The target was a bacterial CSD domain-containing protein: MKKRHTYDGEVKFFDPIKGFGFIKPNNKMDDLFFHTSAVVGEEVNDGDEVEFEVGQGPNGACAIHVKLIL

The starting antibody Fv, numbered sequentially along each chain, was: VH: QITLKESGPTLVKPTQTLTLTCTVSGFSLTSYTVNWIRQPPGKALEWLGVIFRKGKKKYNAAFMSRLTITKDNSKNQVVLTMNNMDPVDTATYYCARLEHLGGSRYLDYWGQGTLVTVSS VL: DIQMTQSPSSLSASVGDRVTITCKASQDIGYDVAWYQQKPGKAPKLLIYITSTRYTGVPDRFSGSGYGTDFTFTISSLQPEDIATYFCQQYYRSPSTFGQGTKLEIK

Modelled complex:
């Protein structure tokens, strides 16, 4: 299986009630939507640094495998 | 050459505040995250906390009421402050660099550590 | 917190022996395990990350395997310079936690 590119960025916001948020990537990519189900490990919060991969959601590109950077 | 070095007092009295400085070389604190970890004599390593590349902090809940981590990117320094020290806090304190690329989150470079003894 | 239970706590072996050390995680942590070597009075050195990937410059006699909760670290042919304490780390969830270590001695 080919390894997906891993990116890093910062959680712009996360709404725990609606179960989604956005990541601002550190590169020049546009902000990416993520659903709470894409989070691996512990929950993320506003301003957390994260690693992620790019996947496809119902409304286009989204972040998946979102991991908190320790 | 990548290096990290912990400096500060080696003897602290109970209730006093510990301040340790990690001075780094060979990499930028704007690019890499530095963690603080300690090792009580004969016991497992304990993760204390981290200051992220952009300055946000995350602390182990067991210590967060008395722990502060700050950094100065231009001086290549990360500073650990721990209030209200107790003899159970006697340990070797390390700073270590987090490598996160490729989905990995391991500690690839460590300082030599500094033993801090807390006693009357 | 996720506990990492390491066994054995100490091990004595001869040069050339195959040495195996295990870590058991208290919950599924995928592949998020690293292994470290620590000599007395020295800082830990990273050997293995992502369960089985050797860090740069690490001899190929060091290896790792596992998934989920059960992880194994192996030295295929023990050398005199391998006298150290070895421990695992989970980095799946904060706080990162470490095994208590295995002290390895040469007979």
């Amino acid at each position: 299986m080919k390894k997906r590119h891993t990116y890093d960025g910062e959680v712009k916001f996360f709404d725990p009630i609606k179960g989604f948020g956005f990541i601002k990537p550190n590169n020049k990519m546009d902000d990416l939507f993520f659903h709470t189900s894409a989070v691996v490990g512990e929950e993320v919060n506003d301003g957390d640094e994260v690693e992620f991969e790019v996947g496809q959601g119902p409304n286009g590109a989204c972040a998946i495998h979102v991991k908190l950077i320790l | 050459q990548i290096t990290l070095k912990e400096s500060g007092p080696t003897l602290v009295k109970p209730t006093q505040t510990l301040t340790l400085t990690c001075t780094v070389s060979g990499f930028s604190l704007t690019s890499y995250t530095v963690n603080w970890i300690r090792q009580p004599p004969g016991k497992a390593l304990e993760w204390l906390g981290v200051i992220f590349r952009k300055g946000k902090k995350k602390y182990n809940a067991a210590f967060m009421s008395r722990l502060t981590i700050t950094k100065d990117n231009s001086k290549n320094q990360v500073v650990l402050t721990m209030n209200n020290m107790d003899p159970v806090d006697t340990a070797t304190y390390y700073c270590a660099r987090l490598e996160h690329l490729g989905g990995s989150r391991y500690l690839d470079y460590w300082g030599q550590g500094t033993l801090v003894t807390v006693s009357s | 917190d996720i506990q990492m239970t390491q066994s054995p706590s100490s091990l004595s072996a001869s040069v050339g022996d195959r040495v195996t050390i295990t870590c058991k995680a208290s919950q599924d942590i995928g592949y998020d395990v690293a292994w470290y070597q620590q000599k007395p009075g020295k800082a830990p050195k990273l050997l293995i990350y992502i369960t089985s990937t050797r860090y740069t410059g690490v001899p190929d006699r060091f290896s790792g395997s596992g998934y989920g909760t059960d992880f194994t670290f192996t030295i295929s042919s023990l050398q005199p310079e391998d006298i150290a304490t070895y421990f695992c780390q989970q980095y799946y969830r904060s706080p990162s936690t470490f095994g208590q270590g295995t002290k390895l001695e040469i007979k």

All structures and binding outcomes described here were predicted by computation, not measured.

## Mutant 1

In VH R105L + VL Y92F + VL S94T, all three original residues made hydrogen bonds, to target L68, G41 and E42 respectively. Relative to the starting design, the first reference, the changes made a poorer predicted binder. No reliable pose emerged to show which was responsible.

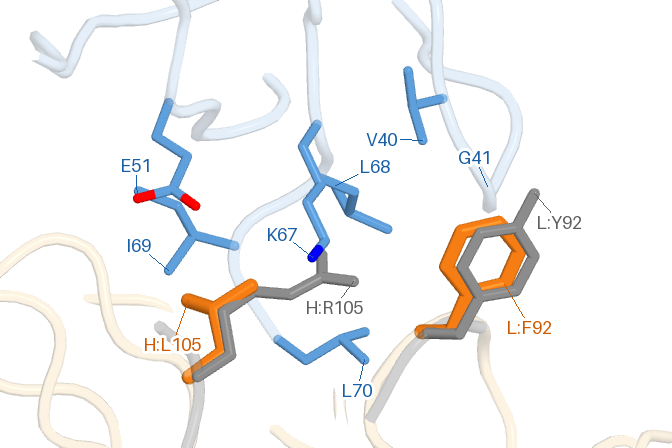
VH R105L + VL Y92F are shown near target V40, G41 and L68, with old side chains gray, new ones orange and target residues blue. The close-ups each come from a single predicted structure, whose polar contacts are dashed; the discussion ignores those that don't recur across predictions.

## Mutant 2

VH K56R + VH R105K exchanged basic residues that had bonded to target D48 and the target L68 backbone. The pair neither helped nor hurt predicted binding and was not kept. Both bonds survived, suggesting that either long, positive side chain could serve at these positions.

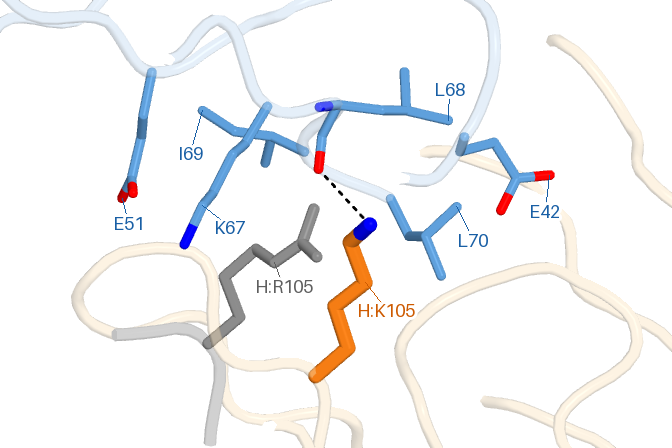
VH R105K is shown with target K67, L68 and L70.

## Mutant 3

Before VH L98M + VH S104T, the leucine rested against target I69 and L70, and the serine grazed target E51. With these changes, binding was expected to weaken, so the reference stayed. The mutant's placement was too uncertain to explain the loss.

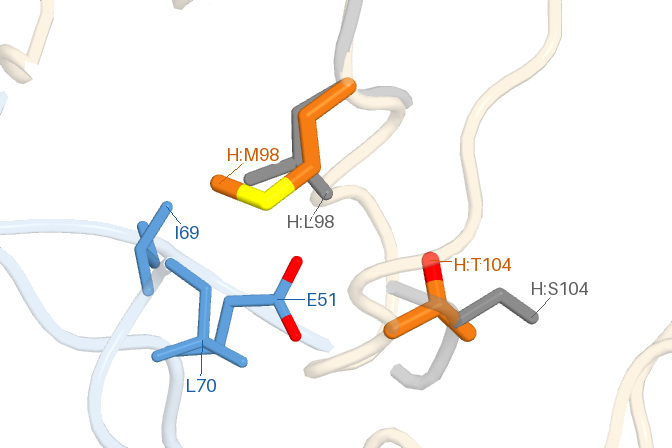
VH L98M + VH S104T are overlaid on the reference pose beside target E51, I69 and L70.

## Mutant 4

VL D32N + VL Y91L replaced an aspartate paired with target K67 and a tyrosine with no lasting target contact. This sequence was predicted to bind about as tightly as the reference, which was retained. The salt bridge disappeared and VL L91 only brushed target L70, so that bridge was probably dispensable here.

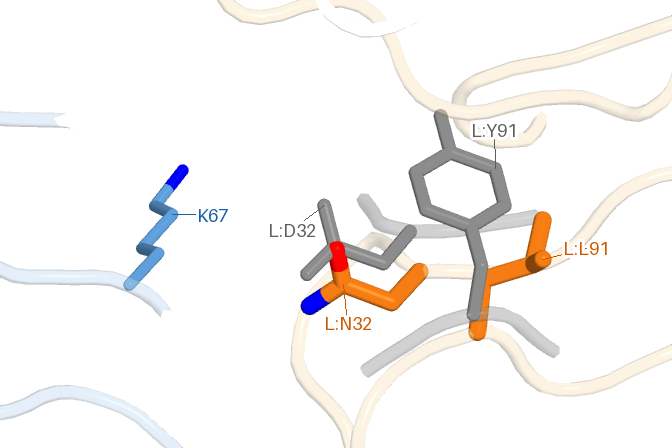
VL D32N + VL Y91L are shown with target K67.

## Mutant 5

Next came VH K58M + VL G30E + VL S94T. The lysine had paired with target E42 and touched target L68, the glycine had no steady partner, and the serine made a backbone hydrogen bond to target E42. Predicted binding came out stronger, and this mutant became the reference.

VL E30 formed a salt bridge with target K67. VL T94 kept the backbone bond, added another hydrogen bond to target E42, and packed against it, as did VH M58. These gains plausibly outweighed the lost lysine bridge, though no single change could be credited.

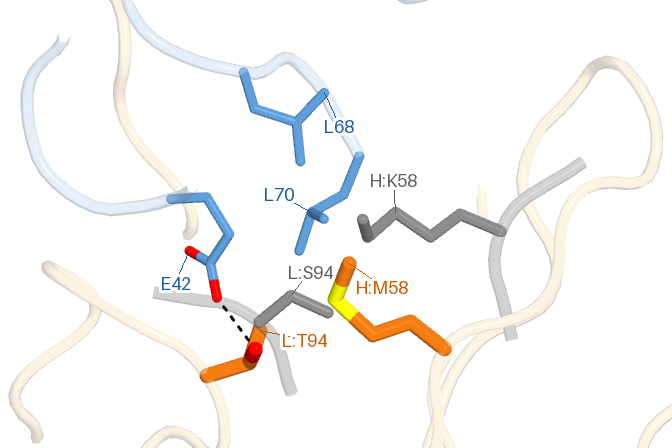
VL S94T + VH K58M are shown with target E42, L68 and L70.

## Mutant 6

VH R53Y + VH L101R replaced an arginine paired with target E49 and a leucine that skimmed target E51. Computed affinity turned out higher, and both changes entered the reference.

VH Y53 lay against target E49 and hydrogen-bonded to target N26, while VH R101 only just reached target D8 and N26. The binder shifted, and VH K54 took over the bridge to target E49. The gain may have come from this rearrangement as a whole.

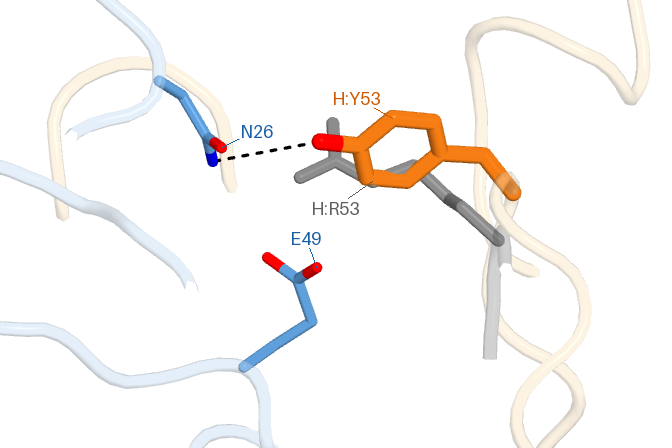
VH R53Y is shown near target N26 and E49, with the earlier binder overlaid on the mutant's pose.

## Mutant 7

In VH G103L + VL D32E, the glycine had made a backbone hydrogen bond to target D8, and the aspartate had paired with target K67 near the like-charged target E51. The changes made a far poorer predicted binder and were dropped. No dependable pose was found. Glycine permits tight turns, so leucine may have distorted CDR-H3.

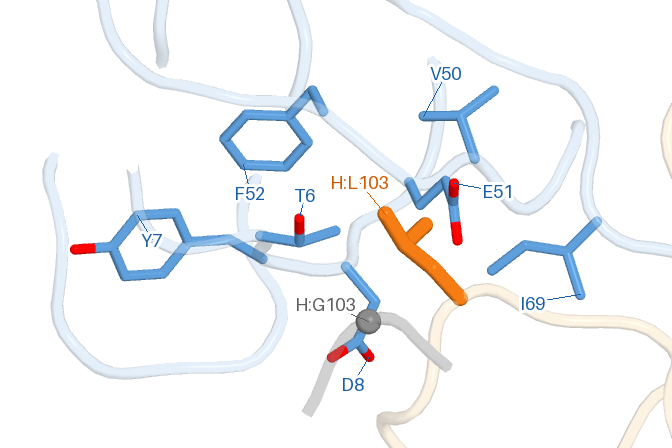
VH G103L is overlaid on the reference pose near target T6, D8 and E51.

## Mutant 8

VH G103N + VH R105I + VL R93S changed the same glycine and two arginines. VH R105 had paired with target E51 and bonded to the target L68 backbone, while VL R93 bonded to the target G41 backbone. The combination badly hurt predicted binding and was set aside. Its contacts could not be assigned, but isoleucine's lack of charge and side-chain hydrogen bonding may have contributed.

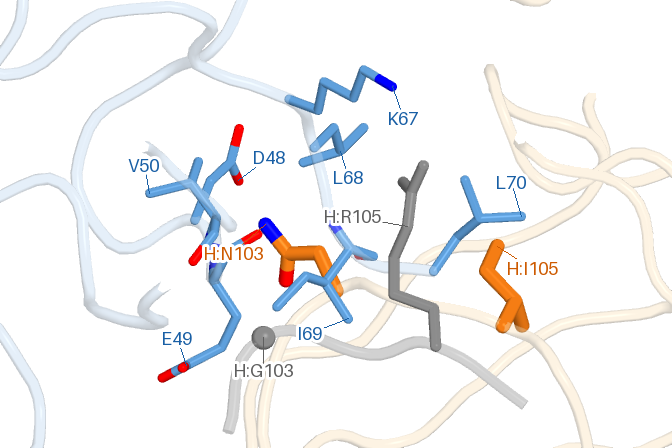
VH R105I + VH G103N are overlaid on the reference pose near target K67, L68 and I69.

## Mutant 9

VH Y53D + VL Y92K replaced two tyrosines, the first touching target N26 and E49, the second target G41. Binding was expected to weaken sharply, leaving the reference in place. The pose was unresolved, although repulsion was plausible: the new aspartate could have faced target E49, and the lysine target K67.

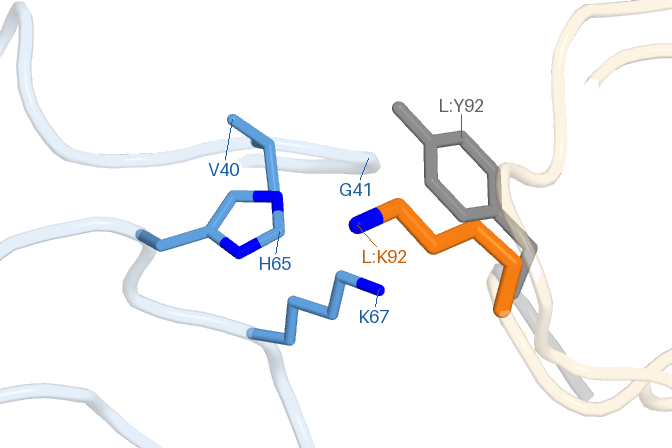
VL Y92K is overlaid on the reference pose beside target V40, G41 and K67.

## Mutant 10

Before VH N35M + VL Y92T, the asparagine lightly touched target L70, and the tyrosine lay against target G41 and bonded to its backbone. This sequence was predicted to bind more loosely and was not kept.

VH M35 packed against target L70, but VL T92 made only glancing contacts. Its neighbours VL R93 and T94 also lost hydrogen bonds to target G41 and E42, suggesting that the smaller residue loosened CDR-L3.

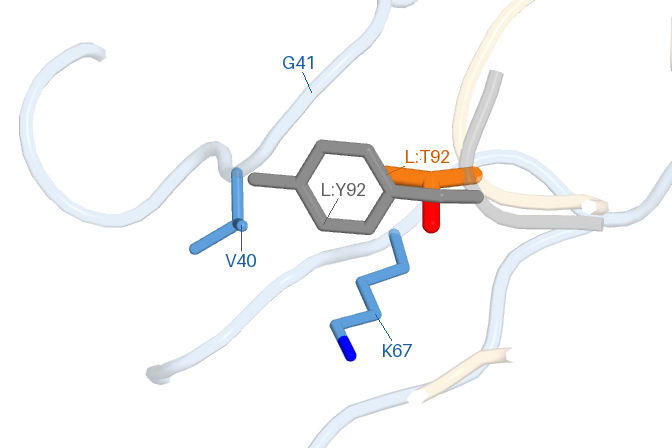
VL Y92T is shown with target V40, G41 and K67.

## Mutant 11

VH G102H + VL D32Q + VL Y92W altered residues bonded to target D8, K67 and G41 respectively. Predicted binding came out much weaker than for the reference, which stood. Without a trustworthy pose, crowding by histidine or tryptophan remained only a possible explanation.

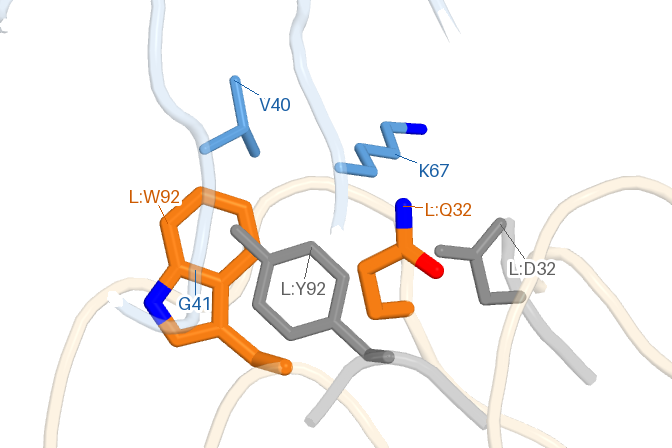
VL Y92W + VL D32Q are shown with target V40, G41 and K67.

## Mutant 12

VH M58I + VL Y92L replaced the methionine lying against target L68 and L70 and the tyrosine bonded to target G41. Computed affinity turned out lower, and neither change was kept.

VH I58 touched only target L68. VL L92 packed against target V40, G41 and K67 but made no hydrogen bond, and VH R105 lost its bond to target L68. New contacts apparently did not make up for these lost bonds to the target backbone.

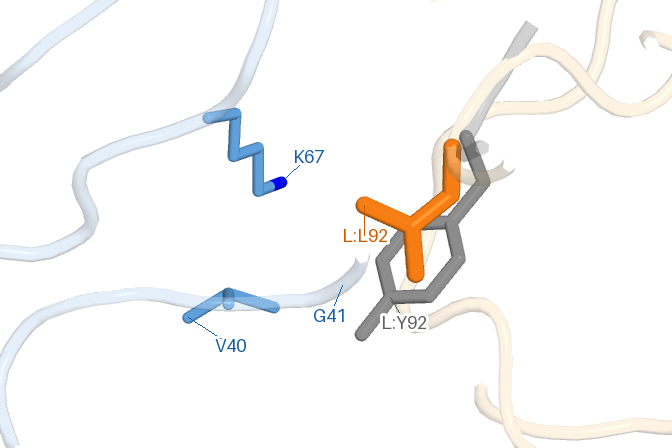
VL Y92L is shown with target V40, G41 and K67.

## Mutant 13

In VH F52M + VH Y53R, the phenylalanine had touched target E49 and I69, and the tyrosine target N26 and E49. The changes made a better predicted binder, which became the reference.

The pose shifted. VH M52 settled against target L68 and L70, VH R53 regained its bridge to target E49, and VH T33 and V50 engaged target L70. Flexible methionine may have let the binder close around these leucines. Since the opposite exchange at VH 53 accompanied a gain in mutant 6, arginine could not be ranked above tyrosine on its own.

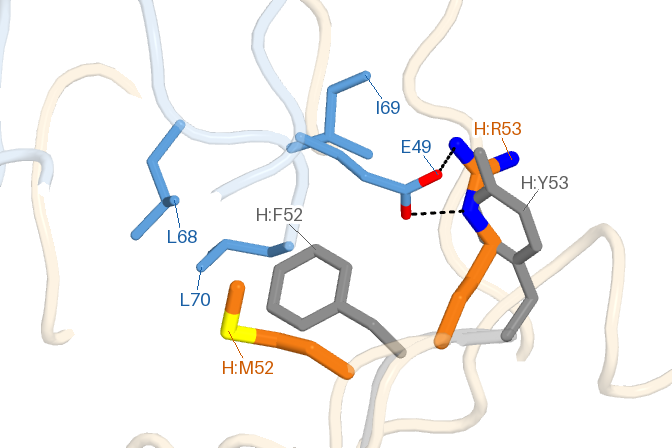
VH F52M + VH Y53R are shown near target E49, L68 and L70, with the earlier binder overlaid on the mutant's pose.

## Mutant 14

VH R53A + VH H100M replaced the arginine paired with target E49 and a histidine resting on target I69. The pair severely hurt predicted binding and was dropped. VH M100 still touched target I69, but VH A53 had no stable contact, and neighbouring residues lost packing against target L68 and L70. Removing the long side chain at VH 53 seemed the likelier cause.

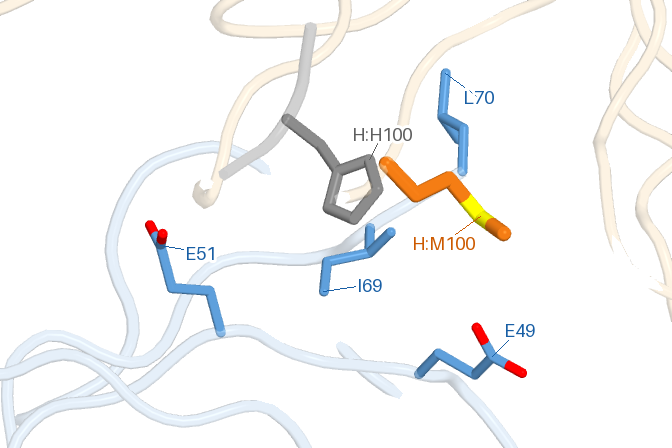
VH H100M is shown with target E49, E51 and I69.

## Mutant 15

Before VH M52K + VH K54H + VL T94K, the methionine touched target L68 and L70, the lysine paired with target E10, and the threonine bonded to target E42. Binding was expected to weaken greatly, so the reference stayed.

In a shifted pose, VH K52 gained a bridge to target E49, but VH H54 scarcely reached target E10. VL K94 held target E42 only by a backbone bond, and VH T33 and V50 lost target L70. The new polar contacts probably could not offset such widespread losses.

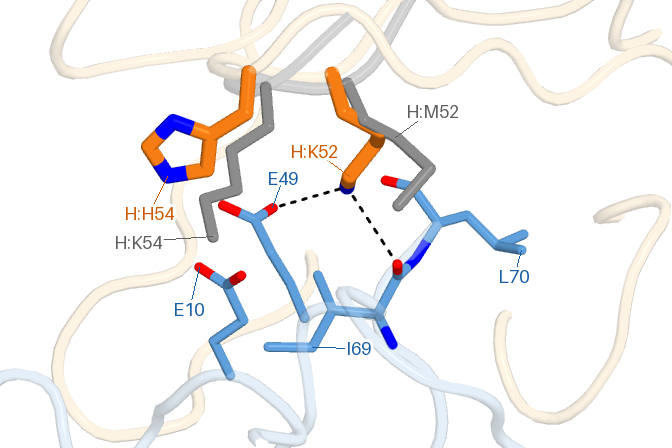
VH M52K + VH K54H are shown near target E10, E49 and L70, with the earlier binder overlaid on the mutant's pose.

## What the predictions favored

Mutant 13 ranked best overall, with predicted binding far better than the starting design's. It carried VH F52M + VH K58M + VH L101R + VL G30E + VL S94T.

Its sequence was: VH: QITLKESGPTLVKPTQTLTLTCTVSGFSLTSYTVNWIRQPPGKALEWLGVIMRKGKKMYNAAFMSRLTITKDNSKNQVVLTMNNMDPVDTATYYCARLEHRGGSRYLDYWGQGTLVTVSS VL: DIQMTQSPSSLSASVGDRVTITCKASQDIEYDVAWYQQKPGKAPKLLIYITSTRYTGVPDRFSGSGYGTDFTFTISSLQPEDIATYFCQQYYRTPSTFGQGTKLEIK

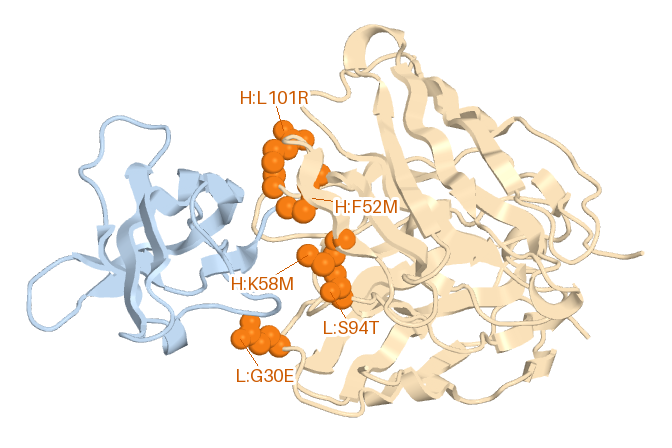
The whole final complex is shown with the target pale blue, the binder pale orange and side chains that differ from the start as orange spheres.

The predictions favored nonpolar packing around the target's last residues, L68 to L70, supplied by VH T33, V50, M52, M58, L98 and H100. Beside this patch they favored long, positive side chains, with VH R53, K54 and K56 meeting target E49, E10 and D48, although tyrosine also served at VH 53. At VH 105, arginine or lysine could bond to the target L68 backbone. In VL, the best design placed an acid by target K67, tyrosine at position 92 against target V40, and threonine at position 94 bonded to target E42.

The predictions argued against replacing VL Y92, enlarging VH G102 or G103, or making VH 105 nonpolar. They also disfavored lysine at VH 52 and a small or acidic residue at VH 53. Each of these changes was tried alongside others, so the cautions remain inferences from combinations.